# Side-chain replacements in a nanobody against ClpS

The target is ClpS, the adapter protein that delivers substrates to the ATP-dependent Clp protease.

Target sequence: MGNNKKDSNSNYPFASPEGEAGVQLVPKLDTPKMYKVILLNDDYTPMDFVVLVLRRFFAKTEEQATEIMLDVHKKGAGVAGVFSLEIAEMKVMQVNQFAQLNQYPLKSTLEEEA

The site combines a loop running from Asn41 to Pro46 with helical residues between Met47 and Lys74. The binder was a 126-residue nanobody, numbered sequentially along its chain, as is the target, rather than by an antibody scheme.

Starting design: QVQLVESGGGLVQAGGSLRLSCAASGRTDFISIVGWFRQAPGKEREIVGAIFSWLSGAYYADSVRGRVTISRDYAQNTVYLQMNSLKPEDTAVYYCAAGRQVPFGLLPRPENYDYWGQGTQVTVSS

Predicted structure:
Amino acid sequence: MGNNKKDSNSNYPFASPEGEAGVQLVPKLDTPKMYKVILLNDDYTPMDFVVLVLRRFFAKTEEQATEIMLDVHKKGAGVAGVFSLEIAEMKVMQVNQFAQLNQYPLKSTLEEEA
Amino acid sequence: QVQLVESGGGLVQAGGSLRLSCAASGRTDFISIVGWFRQAPGKEREIVGAIFSWLSGAYYADSVRGRVTISRDYAQNTVYLQMNSLKPEDTAVYYCAAGRQVPFGLLPRPENYDYWGQGTQVTVSS
């Protein structure tokens, strides 16, 4: 919802100029931008639930999931997987909804991979 | 209802090795983690390491620096703590503890483990 006062005469600033083709007339075929799905540590979500999430939504083995879970514990956050934007957004939603259904505060978010 | 009994403690010379056992009985099917803790005189109880129900891998505290190994015998429902290159500062009462749903942010915190053994004394002489 726009604040419609708007701001009714407001110039919406979406018209900022951005990327133009510069010196490359043929688009450089870049790989799509990729996004890390990040799990966040908390003091309520049980370890076995975190391992289940990593196995179910990120196709990790039990060993991989345990290593990631321990890394999240140690560092406060950790990478569960890397995906295109649309898939990363879906994974974030799946994790957060599944945790909420189980009444755990586990959260995930996404971050562009450099 | 879970009962944990530690054994294997005793007196050992510095540089020696000792293997502790934690035998579990009762309703152990709900246990997700077994941890080893120790408490030296005048110190708070600290984690040594832990083993998870879903695999044989283990967590180890930095303080033990690869001198310990935790393993499990599923047939005897027993978890072991193998301690090598023992030092006098390893002298403590060693406890096993079991948790049903230990939060991953609170893994080293003893307050989050539901069941405890009575402990076994390890004394390392110089």

All structures here were computed, as was every verdict on whether binding rose, fell or held steady; nothing was measured.

## Phe104Val

Replacing Phe104 in the binder's CDR3 with valine lowered predicted affinity. The ring had lain among the target's Met47, Val50, Met69 and Val72 and reached Asn41, Asp42, Thr45 and Leu106. Valine kept the first group and the backbone hydrogen bonds to Thr45 and His73, but no longer packed against the second. It was probably too small for this hydrophobic pocket.

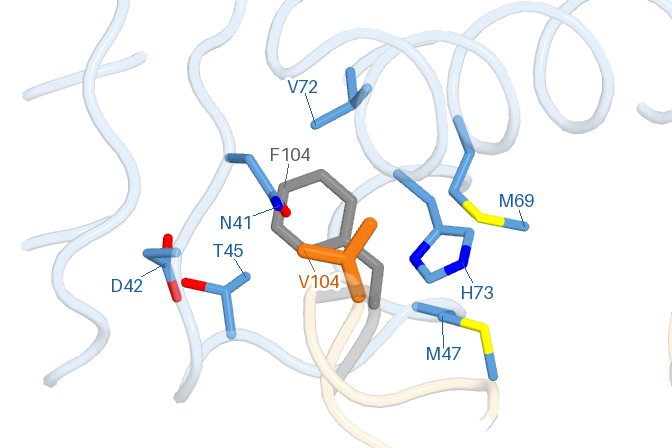
Phe104Val among target Met47, Met69, Val72 and His73, with the old side chain gray, the new one orange and target residues blue. In every panel, a dashed line is a polar contact in that particular model; the description keeps to bonds found in a majority of the models.

## Phe52Tyr

Predicted affinity was much lower with Phe52Tyr, in CDR2, and the variant could not be placed reliably on the target. Phenylalanine had rested against the target's Met47, Thr66, Met69 and Leu70. That largely nonpolar patch may offer neither room nor a partner for an added hydroxyl.

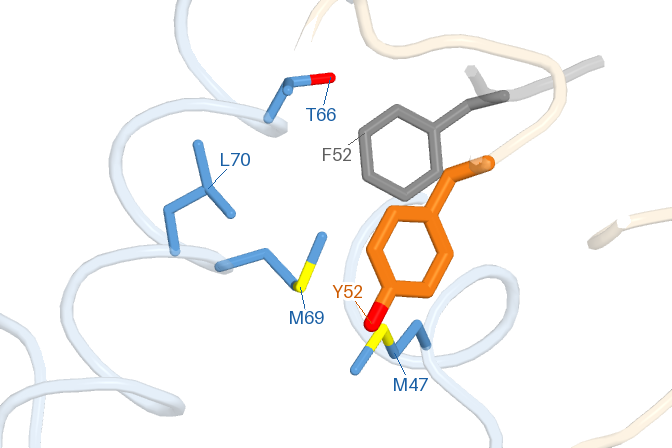
Phe52Tyr with target Met47, Thr66, Met69 and Leu70.

## Gly105Ser

Gly105Ser, in CDR3, cut predicted affinity sharply and left the binding geometry uncertain. Glycine had made a backbone-to-backbone hydrogen bond with the target's Asp42. Such a close approach may depend on glycine's small size or its unusual backbone freedom.

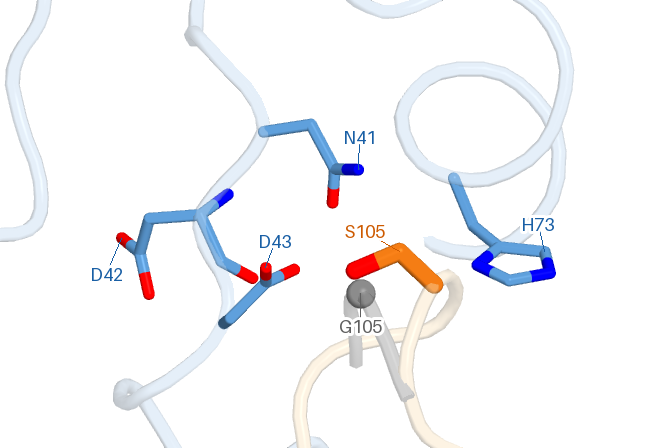
Gly105Ser laid onto the earlier design's pose, near target Asn41, Asp42, Asp43 and His73.

## Leu55Ser

With Leu55Ser, in CDR2, predicted affinity was much higher, and this variant became the best design so far. Leucine had packed only against the target's Thr66. Serine preserved that contact and hydrogen-bonded to Glu63, as did the binder's neighboring Ser56, although binder Trp54 lost its contact with Glu62. A small polar residue seems to suit this acidic edge better than a bulky hydrocarbon.

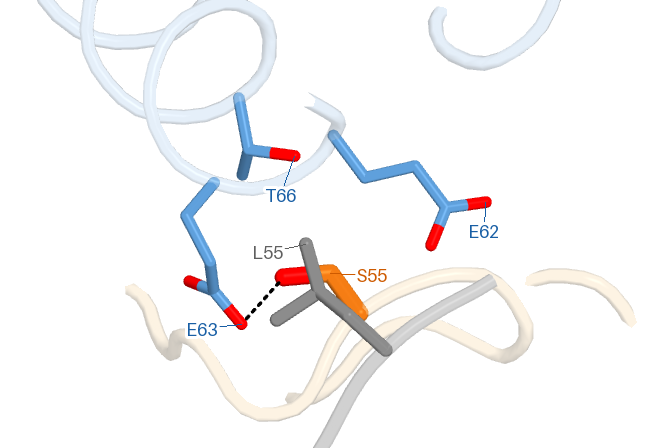
Leu55Ser beside target Glu62, Glu63 and Thr66.

## Phe52Val

Phe52Val, made on the Ser55 design, had lower predicted affinity. Valine reached only the target's Thr66, giving up Met47, Met69 and Leu70. Binder Tyr59 also left Leu70, and some of the new hydrogen bonding to Glu63 disappeared. The ring probably both covered the patch and helped seat the rest of CDR2.

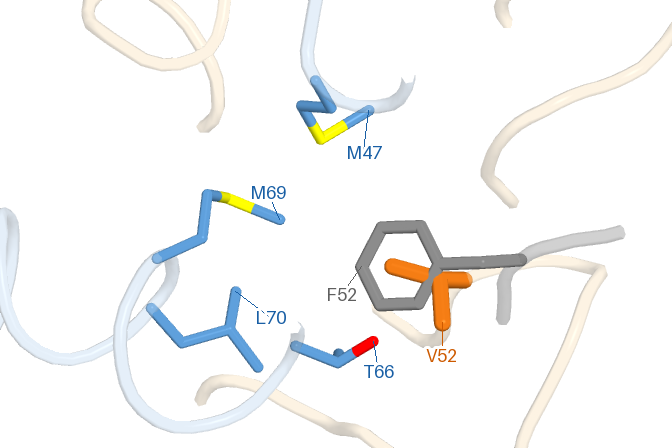
Phe52Val facing target Met47, Thr66, Met69 and Leu70.

## Ala58Asn/Tyr59Leu/Val102Asp/Leu107Phe

Together these replacements gave far lower predicted affinity and no dependable model of the complex. In CDR2, Ala58 had only grazed the target's Leu70, while Tyr59 lay against Leu70 and Lys74. In CDR3, Val102 and Leu107 had both contacted Met47. Putting aspartate's charge beside that methionine could be costly, but no single replacement can be blamed.

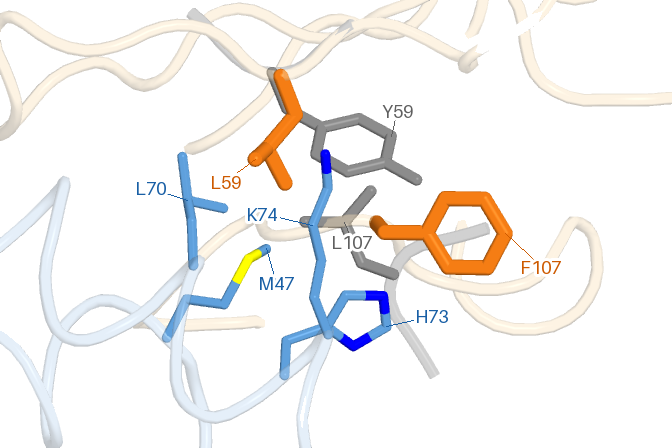
Tyr59Leu and Leu107Phe laid onto the earlier design's pose, with target Met47, Leu70, His73 and Lys74.

## Phe104Ile

Predicted affinity rose with Phe104Ile, which joined Ser55 in the best design so far. Isoleucine gave up the ring's reach to the target's Asn41, Asp42 and Leu106, but retained the hydrophobic pocket and backbone hydrogen bonds. Both it and binder Leu107 now packed against His73.

Valine had made nearly the same contacts, apart from packing on Thr45, so contacts alone explain little of the difference. Isoleucine's extra carbon may fill the pocket more snugly, though valine was tested before Ser55 was present.

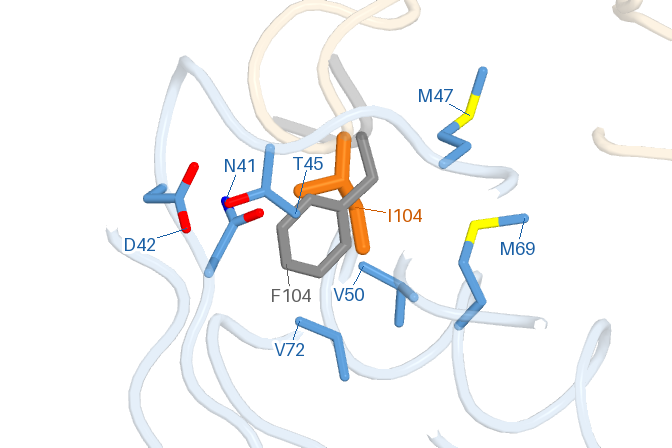
Phe104Ile among target Thr45, Met47, Val50, Met69 and Val72.

## Phe30Gly/Gly57Ile/Leu106Arg/Asn112Ala

This variant had higher predicted affinity, and all four replacements were carried forward. In CDR2, Gly57 had scarcely reached the target's Glu63, whereas isoleucine lay across Glu63, Thr66 and Glu67. In CDR3, Arg106 kept leucine's packing against Asp43 and added a hydrogen bond to its backbone. Binder positions 30 and 112 had no lasting target contact before or after.

Broader coverage of the helix and a positive charge near the acidic loop are both plausible contributors, but neither was tested alone. The gain came even though Ser55 lost its hydrogen bond to target Glu63 and Ile104 its packing against Thr45.

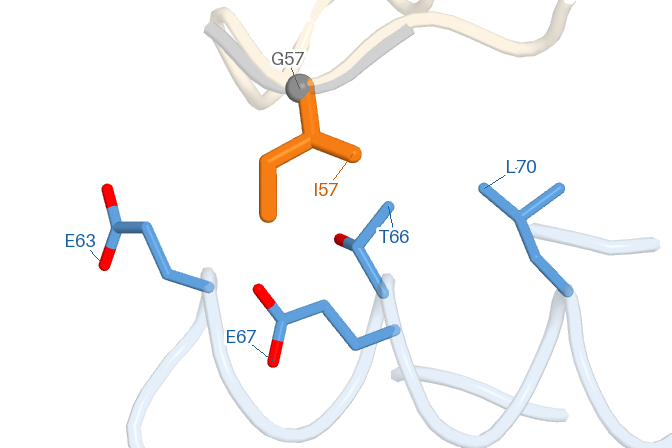
Gly57Ile alongside target Glu63, Thr66, Glu67 and Leu70.

## Leu107His

Leu107His, in CDR3, brought a large fall in predicted affinity. Histidine touched the same target residues as leucine, Met47 and His73, while binder Val102 stopped packing against Met47 and Ile104 regained Thr45. These small shifts hardly account for the loss. A polar ring may be a poor substitute for leucine against methionine.

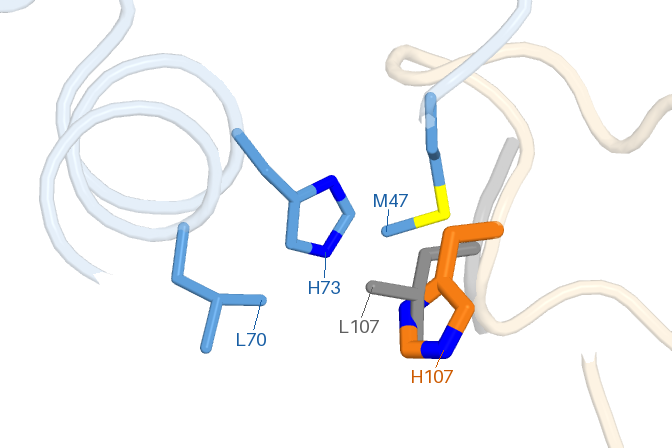
Leu107His near target Met47, Leu70 and His73.

## Phe52Val/Ser55Pro/Val102Tyr/Ile104Leu

Predicted affinity dropped steeply for this combination, whose position on the target was unresolved. It altered three binder residues that had packed against the target's Met47, along with Ser55 beside Thr66. Phe52Val had already been unfavorable alone, and the separate effects of the others remain unknown.

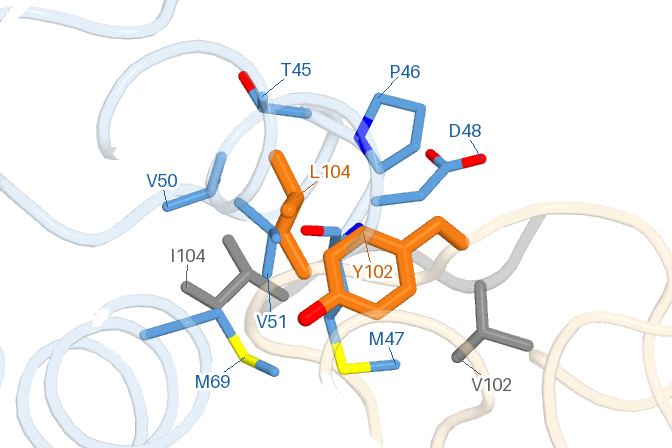
Ile104Leu and Val102Tyr laid onto the earlier design's pose, near target Thr45, Pro46, Met47, Val50 and Met69.

## Ser55Arg/Ile57Val/Tyr59Phe/Val102Ile

The outcome here was much lower predicted affinity. Arg55 kept serine's contact with the target's Thr66 and formed a salt bridge to Glu63, but Val57 only brushed Glu67, losing isoleucine's coverage of the helix. Phe59 and Ile102 preserved their predecessors' contacts. The changes at 55 and 57 are the more visible suspects, though this variant cannot separate them.

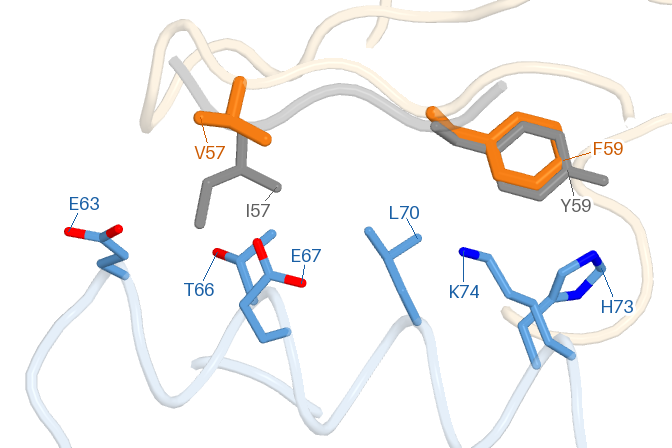
Ile57Val and Tyr59Phe with target Glu63, Thr66, Glu67, Leu70 and Lys74.

## Ser55Arg/Val102Leu/Pro103Ala/Ile104Val

Far lower predicted affinity accompanied this set, and no trustworthy pose emerged. Besides changing Ser55, it rebuilt the CDR3 stretch that had bonded to the backbone of the target's Thr45 and Met47. Pro103 had lain against Asp43 and Tyr44. Removing its rigidity while shrinking residue 104 might have loosened the loop.

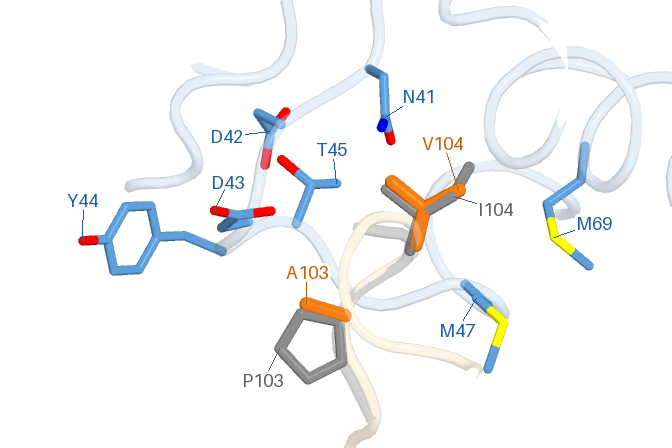
Ile104Val and Pro103Ala near target Asp43, Tyr44, Thr45, Met47 and Met69.

## Ile33Met

Ile33Met, in CDR1, left predicted affinity about the same and was not retained. Isoleucine had made only marginal contact with the target's Met47, and methionine packed against it more fully. That peripheral contact apparently added little.

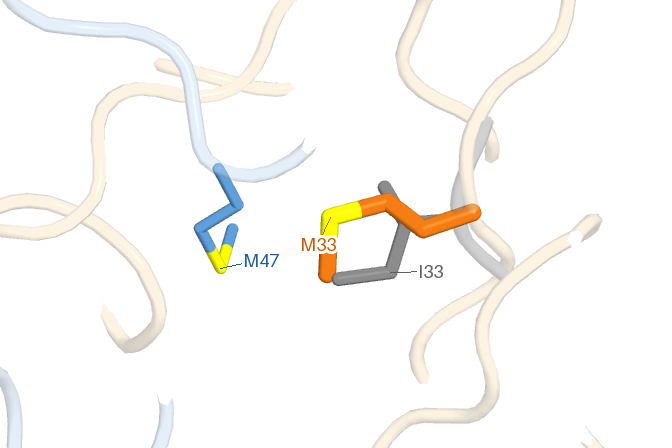
Ile33Met beside target Met47.

## Ser55Arg

On its own, Ser55Arg made predicted affinity much lower. Arginine formed salt bridges with the target's Glu62 and Glu63 but abandoned serine's contact with Thr66, and binder Ile57 lost Glu67. Exposed salt bridges may not repay the cost of ordering a long side chain and disturbing nearby packing. Taken with the leucine result, this suggests that small size matters more here than complementary charge.

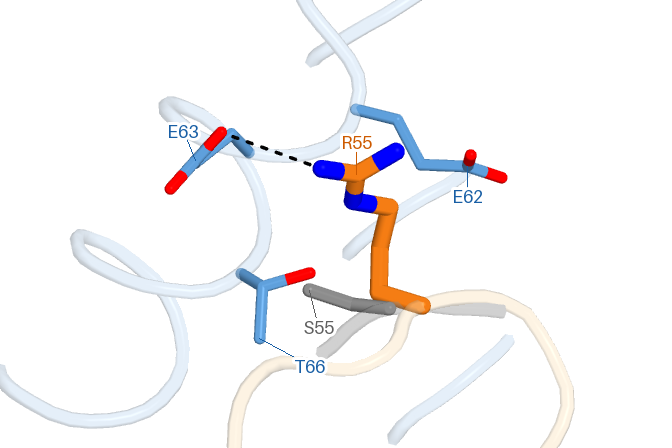
Ser55Arg with target Glu62, Glu63 and Thr66.

## Ile104Pro

Predicted affinity fell a long way with Ile104Pro, and the modelled complex was unreliable. Isoleucine had occupied the pocket while its backbone bonded to the target's Thr45 and His73. Proline lacks an amide hydrogen and restricts the backbone, so it probably compromised both hydrogen bonding and fit.

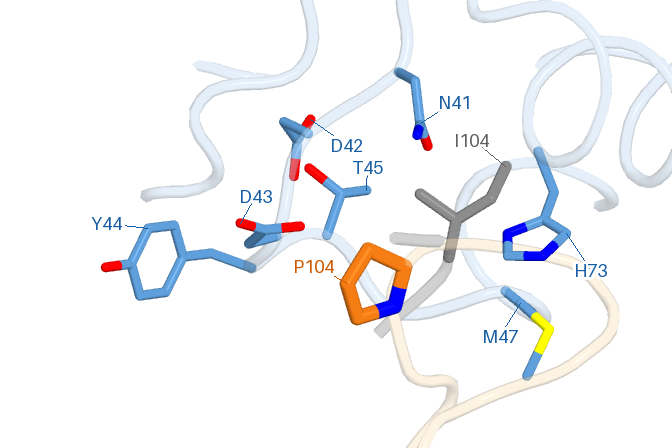
Ile104Pro laid onto the earlier design's pose, near target Tyr44, Thr45, Met47 and His73.

## Ile33Val

Predicted affinity was essentially unchanged by Ile33Val, so isoleucine stayed. Valine packed against the target's Met47, which isoleucine had only skimmed. Since methionine was also neutral, this position appears tolerant of different hydrophobic sizes.

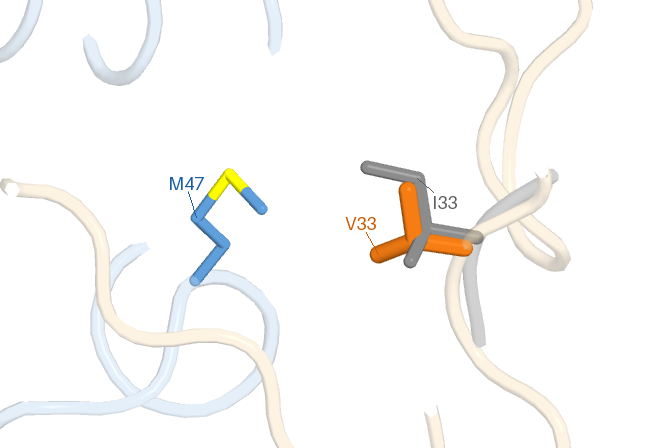
Ile33Val beside target Met47.

## Arg106Lys

Arg106Lys made no clear difference to predicted affinity, and arginine was kept. Lysine still lay against the target's Asp43 but lacked the hydrogen bond to its backbone. That bond therefore seems dispensable, at least while the positive charge remains.

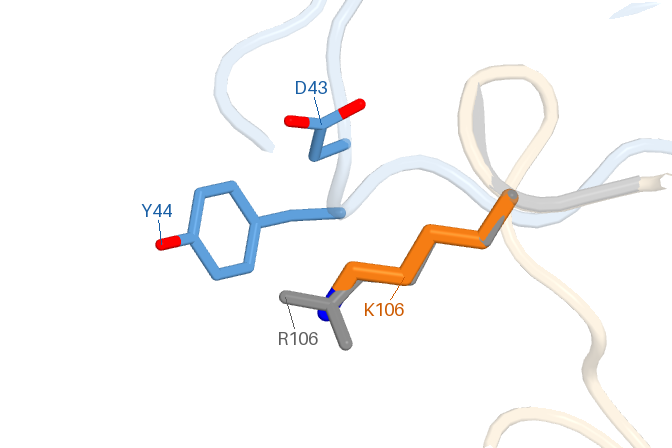
Arg106Lys next to target Asp43 and Tyr44.

## Phe52Met/Trp54Lys/Gly105Ser/Arg106Lys

These replacements produced much lower predicted affinity. Met52 lost the target's Leu70 but held the ring's other contacts. Trp54 had spanned Met47, Asp48, Val51 and Glu62 and hydrogen-bonded to Thr66, whereas lysine touched only Glu62. Ser105 hydrogen-bonded to the Asp42 backbone and to Asp43, and Lys106 again lacked arginine's bond. Losing tryptophan's broad surface probably hurt, but Gly105Ser had been strongly unfavorable alone, so the cause cannot be assigned.

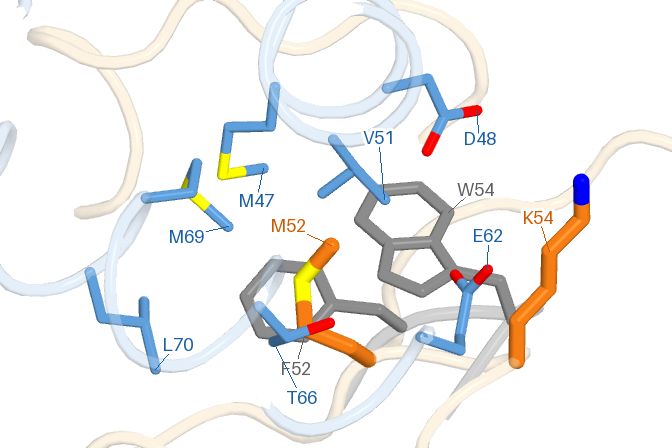
Phe52Met and Trp54Lys with target Met47, Asp48, Val51, Glu62, Thr66, Met69 and Leu70.

## Phe52Met/Ser55Thr/Ile104Leu/Gly105Asn

Predicted affinity was far lower for this variant. Met52 kept the target's Met69 and Leu70 but lost Met47 and Thr66, Leu104 lost Val50, and Thr55 matched serine's contact. Asn105 traded glycine's backbone bond to Asp42 for hydrogen bonds to Asn41 and Asp43, while binder Arg106 and Leu107 each shed packing. The new polar contacts apparently could not offset these combined losses.

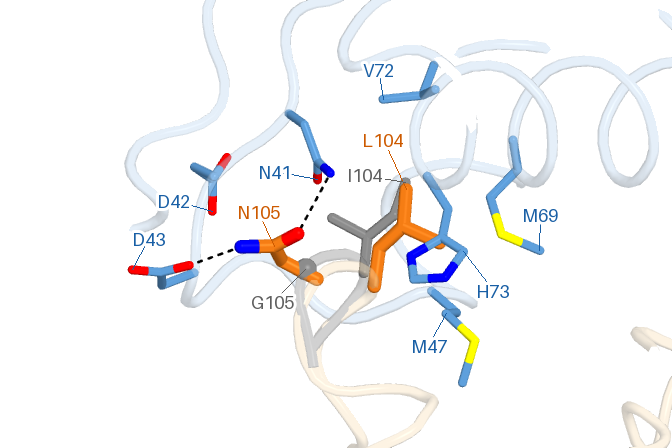
Ile104Leu and Gly105Asn near target Asn41, Asp42, Asp43, Met47, Met69, Val72 and His73.

## The final design

The best design overall carried Phe30Gly/Leu55Ser/Gly57Ile/Phe104Ile/Leu106Arg/Asn112Ala. Its predicted affinity was much higher than that of the starting design, and its interface was modelled with confidence.

Final sequence: QVQLVESGGGLVQAGGSLRLSCAASGRTDGISIVGWFRQAPGKEREIVGAIFSWSSIAYYADSVRGRVTISRDYAQNTVYLQMNSLKPEDTAVYYCAAGRQVPIGRLPRPEAYDYWGQGTQVTVSS

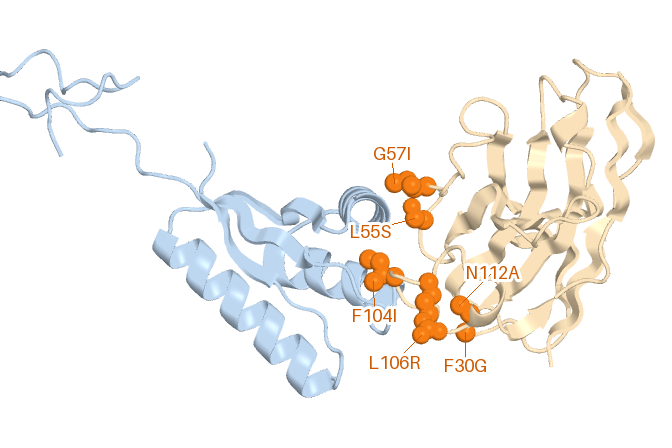
The whole final complex, with the target pale blue, the binder pale orange and side chains that differ from the start shown as orange spheres.

## What this target wants from a binder

The predictions favor close hydrophobic packing around the target's Met47 and Met69, together with backbone hydrogen bonds to Asp42, Thr45, Met47 and His73. In the binder's CDR3, that means isoleucine at 104 for the pocket, glycine at 105 against the loop and leucine at 107. Val102 and Pro103 completed this stretch, though neither was varied alone.

In CDR2, they favor phenylalanine at 52 and a small polar serine at 55. Trp54 and Tyr59 covered the neighboring helical surface, but were changed only in combinations. Isoleucine at 57 and arginine at 106 arrived in the same favorable set, and lysine served about as well at 106. Position 33 accepted isoleucine, valine or methionine.

The predictions argue against tyrosine or valine at 52, leucine or arginine at 55, valine or proline at 104, a side chain at 105 and histidine at 107. Extra salt bridges and hydrogen bonds did not rescue predicted affinity in variants that gave up existing packing.